Researcher: The target is ribosome-binding factor A: MGRNYRQGRLGEEIKKCISGYLLNGIKDPRLSARIITISAVEVSSDGSYATVYFTPLTLSDEDSREVAKEVLTAFNSAKGLFRTKISHDIKLRHAPELNFKLDSSMEYGRHIDEIIDGFNKPEGNKND

The starting minibinder is: PDVVDAEDRFLALFEAIERGMSEGEARRRFREHLRMLRRNGLLDYAPKFRRFFDEVLARKRRQ

Predicted complex (target, then binder):
């Protein structure tokens, strides 16, 4: 199938677009009331789907699993708004369908990521 | 830096606050965060970073 360089670039552009919209513009209080980070966006090879991994920042007195469920429900109800934003910002004829997933490493994995560092290279960091 | 970089920097500050950073140091670091947003044309995002920062500190004061 060759390289998916264009889809990797599209994933990064979608990540920036969604992150910006979450920080400014989105009105749903389940999304606008907290910082939600997007750790990765993986676009299918034909560009028709994108999987968006997210992590809500939770306060120490909150139940992180209940927060994640509420946020996921809100993402799913707002898919159309996100697709419209993506189409406009990236000038796509057809934005991919979005699949929102909780980044499970965050719920469990801040602790576990430190322990596992010797086994895996984290590729989720896209600063490079 | 872009919006993703700004989020990453704020996450690091948030984690330091949760680990026991003093309120004075947290406010100093947040002022630096706002200056970074300004320098990089990201100031439209500042209100949400401020609201969440204020909420984090308010909850830390309660326990």
């Amino acid at each position: 199938m060759g390289r998916n360089y264009r889809q990797g670039r599209l994933g990064e552009e979608i990540k920036k677009c969604i992150s910006g919209y979450l920080l400014n513009g989105i009105k749903d209080p389940r999304l606008s009331a907290r910082i939600i980070t997007i750790s990765a966006v993986e676009v299918s090879s034909d560009g028709s789907y994108a999987t968006v991994y997210f992590t809500p920042l939770t306060l120490s007195d909150e139940d992180s699993r209940e927060v994640a469920k509420e946020v996921l429900t809100a993402f799913n109800s707002a898919k159309g708004l996100f697709r419209t934003k993506i189409s406009h910002d990236i000038k796509l004829r057809h934005a991919p369908e979005l699949n929102f997933k909780l980044d499970s490493s965050m719920e469990y994995g801040r602790h576990i990521d430190e322990i596992i560092d010797g086994f895996n290279k984290p590729e989720g960091n896209k600063n490079d | 830096p872009d919006v993703v970089d700004a989020e990453d920097r704020f996450l690091a500050l948030f984690e330091a606050i949760e680990r026991g950073m003093s309120e004075g140091e947290a406010r100093r670091r947040f002022r630096e965060h706002l200056r970074m947003l300004r320098r990089n044309g990201l100031l439209d995002y500042a209100p949400k970073f401020r609201r969440f920062f204020d909420e984090v500190l308010a909850r830390k004061r309660r326990q």

Modeller: All structures and binding outcomes discussed here are computed, not measured.

Researcher: With the starting design as the reference, what do F14->Q in helix 1 and D44->Q in helix 3 do?

Modeller: Predicted affinity is far lower. Binder F14 rests against target L57, while D44 only grazes target N24. The variant has no reliable pose, so its contacts are unknown. Putting a polar amide beside a leucine plausibly costs hydrophobic contact, though the two substitutions cannot be separated.

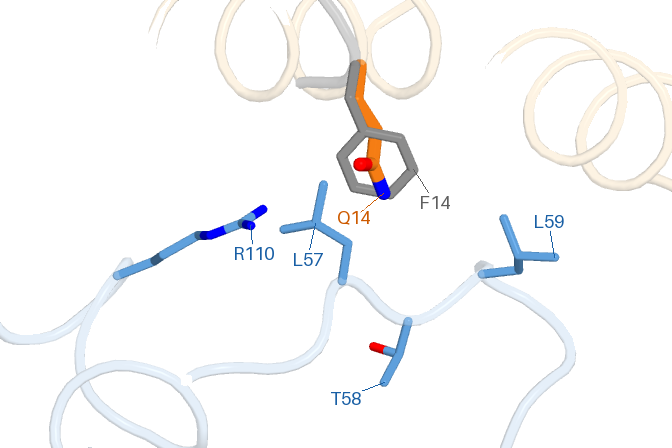
F14->Q overlaid on the reference pose near target L57, L59 and R110, with the old side chain gray, the new one orange and target residues blue. Each close-up shows one of several predicted models, with close polar atoms joined by dashes; only those that persist from model to model count as bonds in the text.

Researcher: What about F52->D with R59->K, both in helix 3?

Modeller: Computed binding goes down sharply. Binder F52 lies against target R34, I35, L57 and L59, and binder R59 forms a salt bridge with target D61. The new contacts are uncertain, but lysine keeps the positive charge, so I suspect the aspartate, which brings a charge into a largely hydrophobic patch.

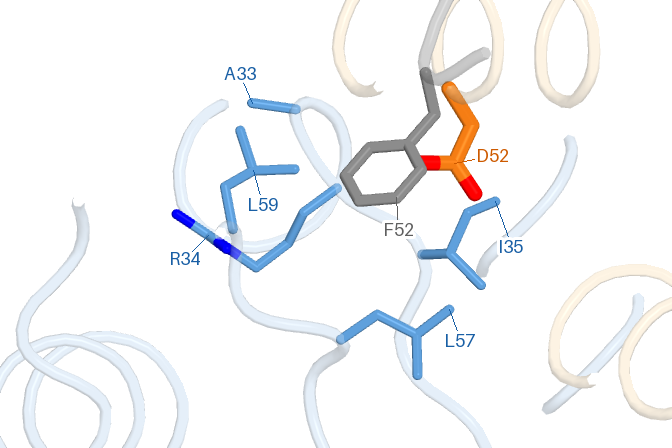
F52->D overlaid on the reference pose, with target R34, I35, L57 and L59.

Researcher: And V3->K in helix 1 with Y45->W in helix 3?

Modeller: The modelled interaction gets much weaker. V3 touches target K16, S19 and G20, and Y45 covers target G20, L23 and N24. No dependable pose emerges. The new lysine might repel target K16, or tryptophan might be too bulky.

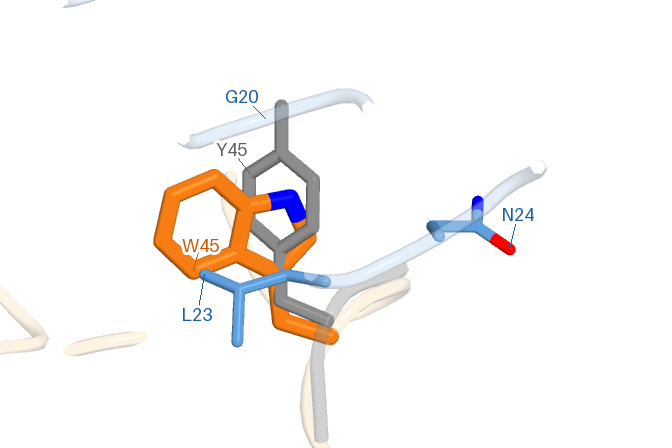
Y45->W laid onto the reference pose beside target G20, L23 and N24.

Researcher: How does E7->D in helix 1 fare alongside F52->W?

Modeller: That pair is expected to reduce affinity greatly. E7 contacts target L23 in the reference, and the variant cannot be placed with confidence. Aspartate holds its charge closer to the backbone, while tryptophan may overfill the space by target I35 and L57. Either could be responsible.

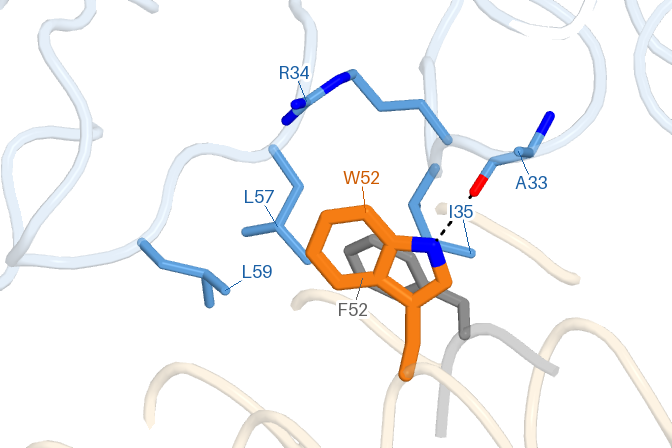
F52->W among target R34, I35, L57 and L59.

Researcher: What does F10->R in helix 1 do alone?

Modeller: It lowers predicted affinity by a large margin. The F10 ring sits against target I35 and L57. Arginine's placement is unresolved, but a charged group is probably a poor partner for those two nonpolar side chains.

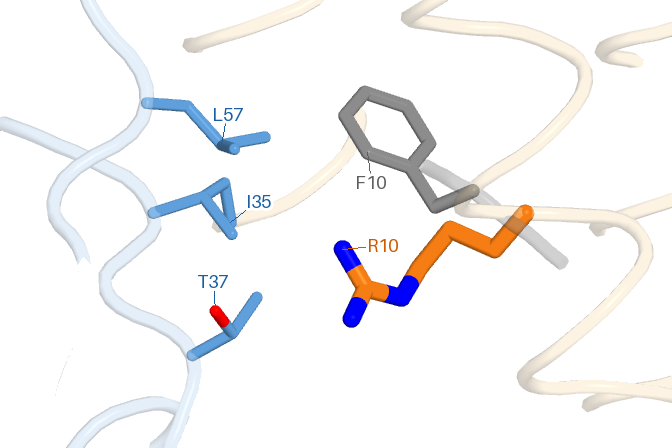
F10->R superimposed on the reference pose near target I35, T37 and L57.

Researcher: Suppose V3->I comes with F49->Y in helix 3.

Modeller: Computed binding goes down. V3 sits against the target helix around S19, and F49 meets target L23 and I35. Both substitutions add a little bulk, and tyrosine brings a hydroxyl toward nonpolar residues. Without a trustworthy pose, the cause stays open.

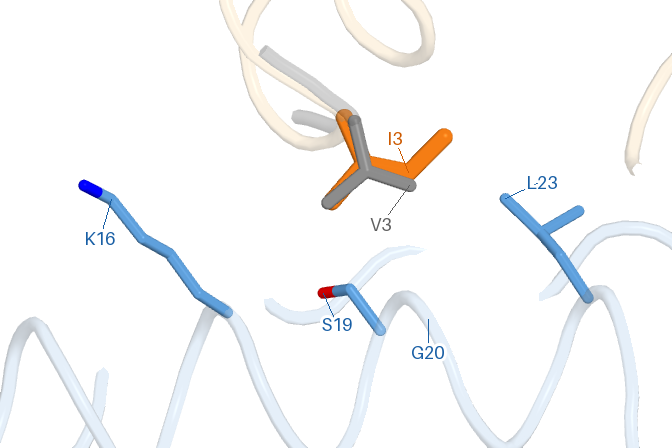
V3->I beside target K16, S19, G20 and L23.

Researcher: What happens with V3->D and E7->Q?

Modeller: The modelled interaction becomes far weaker, and no clear binding arrangement is found. V3 offers a nonpolar surface to target K16, S19 and G20, which aspartate would probably match poorly despite the nearby lysine. Glutamine's effect on the contact between binder position 7 and target L23 cannot be disentangled.

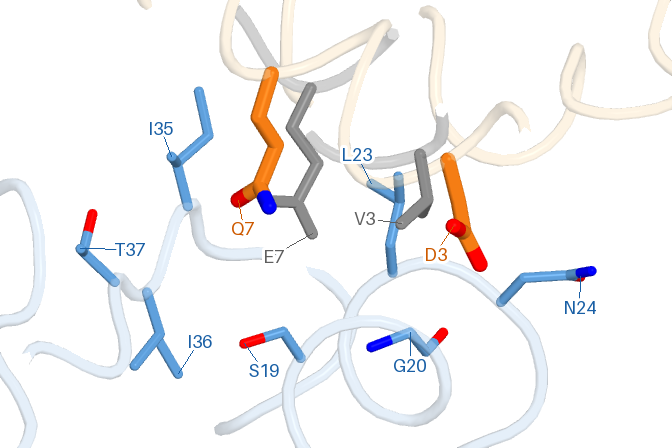
E7->Q and V3->D with target S19, G20, L23 and I35.

Researcher: And F14->I together with D44->E?

Modeller: Predicted affinity is higher, and this becomes the reference. E44 hydrogen-bonds to target N24, which the shorter aspartate hardly reaches. Position 14 stays hydrophobic but trades target L57 for I112. Binder K48 adds a hydrogen bond to the backbone of target S32, while binder E7, F10 and F49 lose touch with target L23, L57 and I35, respectively. Glutamate's reach may help, but neither substitution is tested alone.

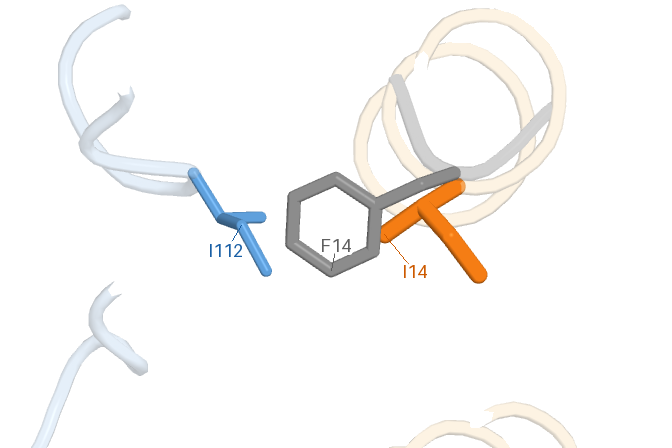
F14->I near target I112, with the old binder laid onto the new pose.

Researcher: On that background, what does R19->M in helix 1 do?

Modeller: Computed binding is about the same. Neither arginine nor methionine makes a lasting target contact here, which probably explains the tolerance. The reference keeps R19.

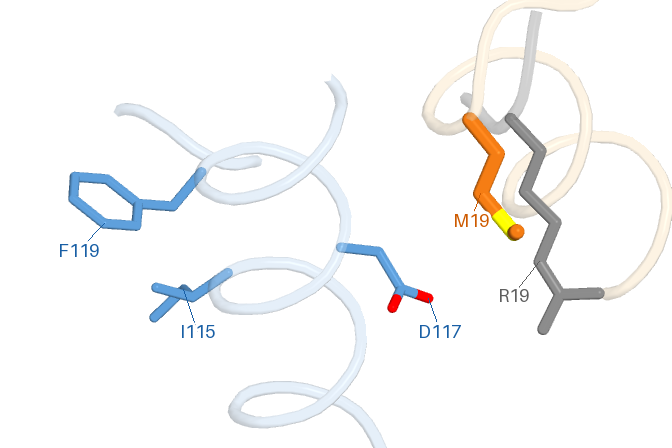
Binder R19->M with target I115, D117 and F119.

Researcher: How about D2->S in the opening loop, plus E44->L?

Modeller: They are expected to reduce affinity substantially. S2 still touches target K16, but the salt bridge that D2 makes is gone. L44 merely brushes target N24, and its side chain cannot hydrogen-bond as E44 does. Binder R59 also loses a hydrogen bond to target S60. The missing polar interactions are a likely explanation.

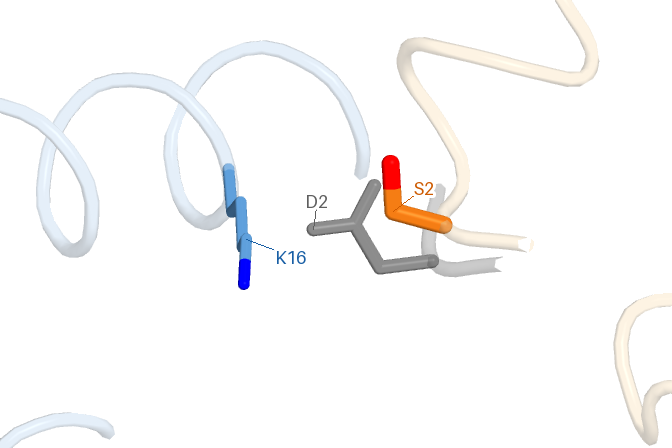
D2->S next to target K16.

Researcher: What comes of F10->I and I17->Y, both in helix 1?

Modeller: Predicted affinity falls steeply. F10 reaches target I35, whereas I10 holds no consistent contact, and binder R59 again loses its bond to target S60. Position 17 has no stable target partner either way. This suggests that being hydrophobic is not enough at position 10, and that the ring's reach matters.

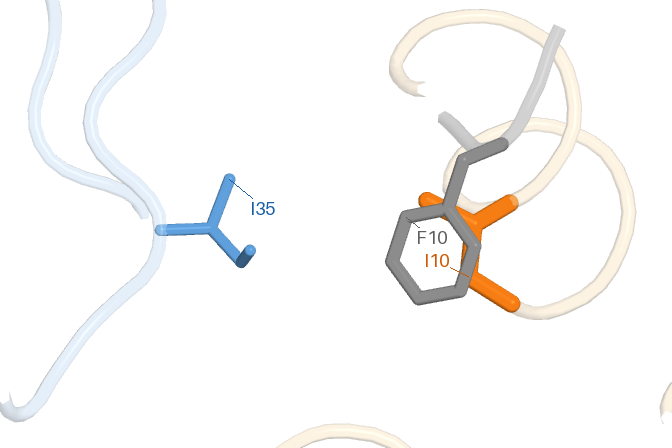
F10->I beside target I35.

Researcher: And V4->A with R19->S, in the same helix?

Modeller: The modelled interaction gets much weaker, leaving the pose uncertain. V4 leans on target K15 and K16, whose long side chains offer nonpolar surface that alanine may be too small to cover. Binder R19 has no regular contact and tolerates methionine, so position 4 is the likelier cause.

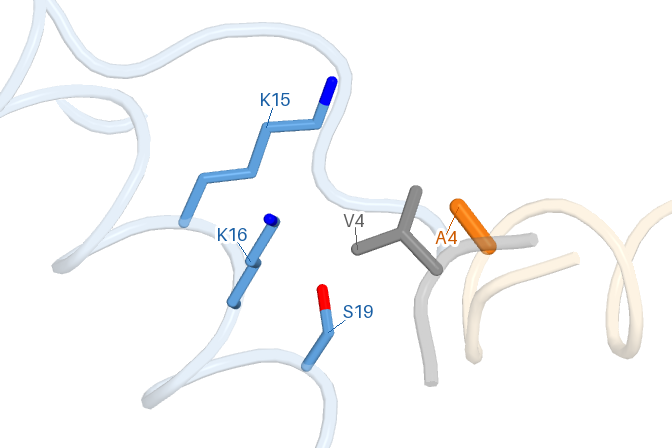
V4->A near target K15, K16 and S19.

Researcher: What about Y45->V and K48->Y in helix 3?

Modeller: Computed binding drops a long way. K48 hydrogen-bonds to the backbone of target L22, L31, S32 and R34, and lies along target L23 and I35. Tyrosine is unlikely to reproduce an ammonium group nested among carbonyls, and valine may cover target G20, L23 and N24 less well than a ring. Both ideas are inferences, since the variant has no reliable pose.

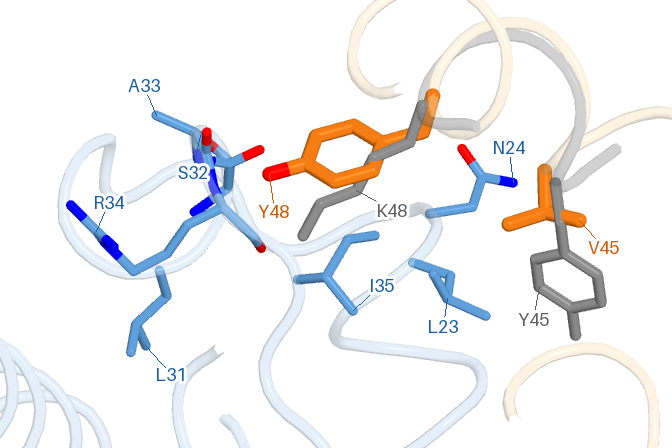
K48->Y and Y45->V overlaid on the reference pose, with target L23, N24, L31, S32 and R34.

Researcher: Take L11->E in helix 1 with G20->I in the binder's following loop.

Modeller: Predicted affinity is much lower. L11 contacts target L57 and R110, while binder G20 has no steady partner. The new contacts cannot be assigned. Glutamate may suit target L57 poorly even with an arginine nearby, or replacing a flexible glycine may strain the loop.

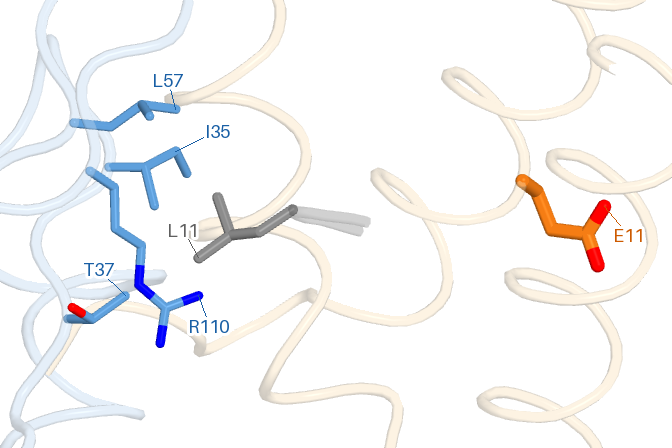
L11->E laid onto the reference pose near target I35, L57 and R110.

Researcher: What does F49->Y do in a trial by itself?

Modeller: It is expected to reduce affinity greatly. Y49 keeps the contact with target L23 and adds I35. Binder I14 and V56 gain target L57 and L59, and binder R59 swaps its bond to target S60 for a salt bridge with E62. These contacts do not explain the loss, though burying a hydroxyl could be costly.

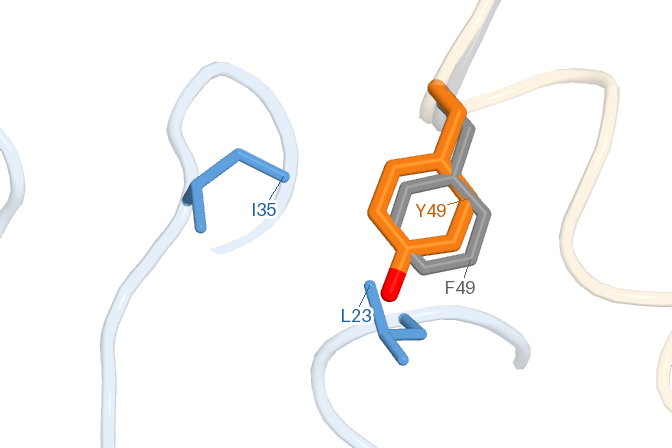
F49->Y with target L23 and I35.

Researcher: How do V4->I and Y45->F compare with the reference?

Modeller: The modelled interaction is essentially unchanged, so neither is kept. F45 covers target G20, L23 and N24 as tyrosine does, suggesting the hydroxyl is dispensable. I4 retains target K15 but not K16. Gains elsewhere, such as a hydrogen bond from binder E18 to target S60, may offset losses, including binder R59's bond to that serine.

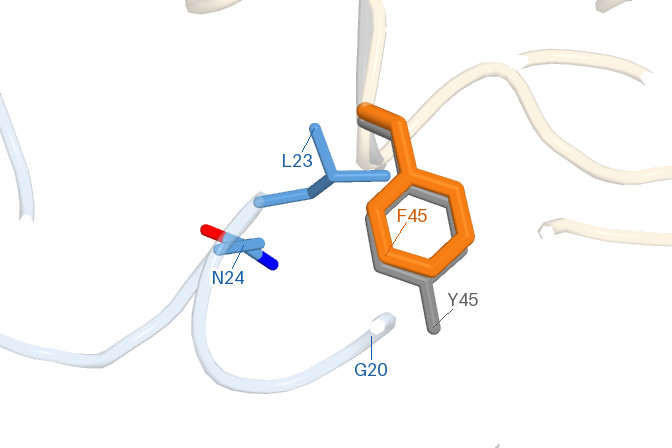
Y45->F beside target G20, L23 and N24.

Researcher: And F10->Y with Q63->Y at the binder's C-terminus?

Modeller: Computed binding goes far down. Y10 still meets target I35, and Y63 loses glutamine's faint touch on target S60. The pose shifts, adding some hydrophobic contacts but breaking binder V3's contact with target K16 and binder R59's bond to target S60. The contacts give no clear explanation, although a hydroxyl near target I35 may be unfavorable.

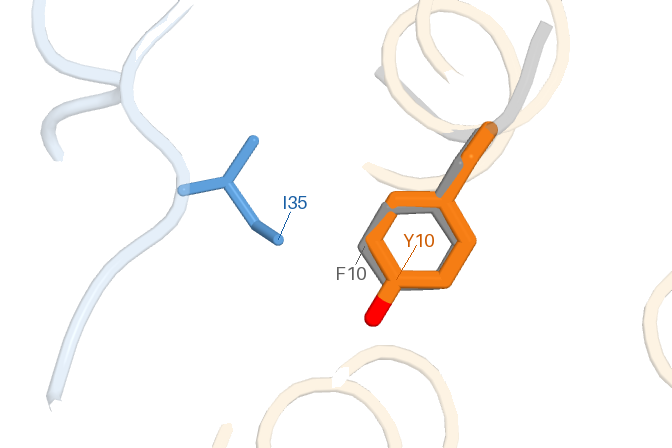
F10->Y near target I35, with the old binder superimposed on the new pose.

Researcher: What about D8->N in helix 1 with F49->M?

Modeller: The pair is expected to enhance affinity, and both substitutions enter the reference. D8 only skims target R110, and N8 has no persistent contact. M49 touches target L23 as phenylalanine does, and binder E7 regains contact with that leucine. Flexible, nonpolar methionine may fit more easily, but removing the charge at position 8 could also contribute.

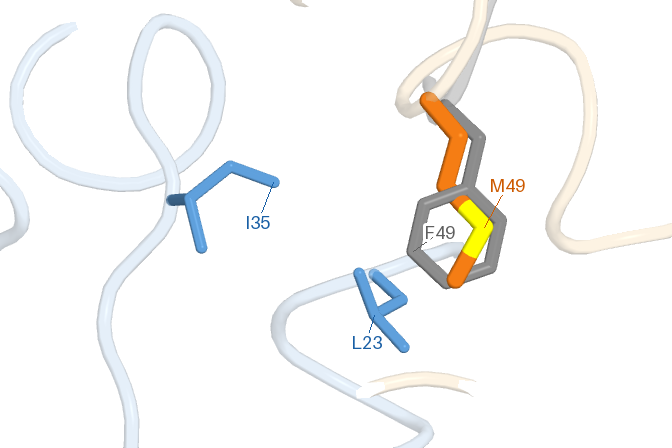
F49->M next to target L23 and I35.

Researcher: From there, what does E7->N do?

Modeller: The modelled interaction gets stronger, so N7 is carried forward. It touches target L23 as glutamate does, but the pose shifts: binder V3 gains target S19, and binder L11 and I14 both gain target L57. A short, neutral side chain may let helix 1 settle more snugly.

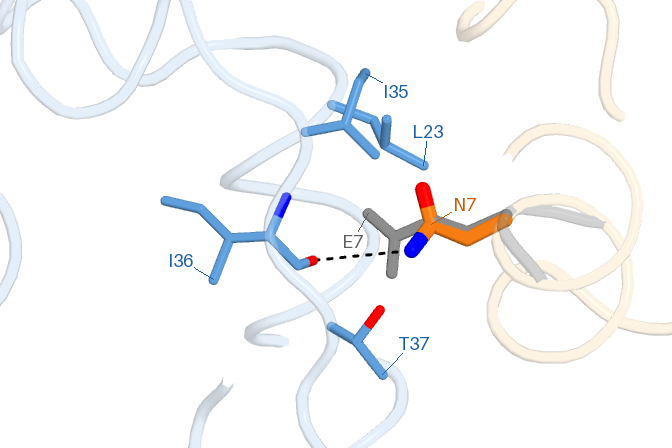
E7->N near target L23, I35, I36 and T37, with the old binder laid onto the new pose.

Researcher: Which design ranks highest overall?

Modeller: The one carrying E7->N, D8->N, F14->I, D44->E and F49->M, with a confidently modelled interface and far higher predicted affinity than the start: PDVVDANNRFLALIEAIERGMSEGEARRRFREHLRMLRRNGLLEYAPKMRRFFDEVLARKRRQ

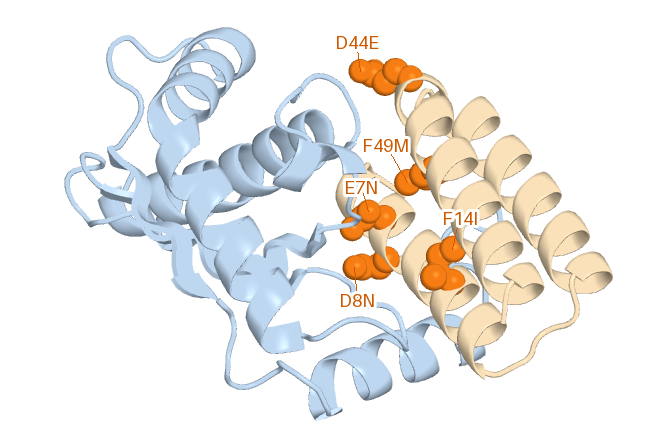
The whole final complex, with the target pale blue, the binder pale orange and side chains that differ from the start as orange spheres.

Researcher: What does this target want from a binder?

Modeller: The predictions favor nonpolar side chains from helices 1 and 3 covering target L23, I35, L57 and L59. On the binder, that means phenylalanine at 10 and 52, leucine at 11, isoleucine at 14, methionine at 49, and tyrosine or phenylalanine at 45. Valines at 3 and 4 suit the target helix around K16, and asparagine is preferred to glutamate at 7.

They also favor specific polar partners: binder K48 for the target's backbone carbonyls, D2 for target K16, R59 for target D61, E18 for target S60, and possibly E44 for target N24.

They argue against new charges at binder positions 3, 10, 11 and 52, tyrosine at 10 or 49, tryptophan at 45 or 52, and smaller side chains at 4, 10 or 45. Of these warnings, only F10->R and F49->Y rest on single substitutions, so the others are less certain.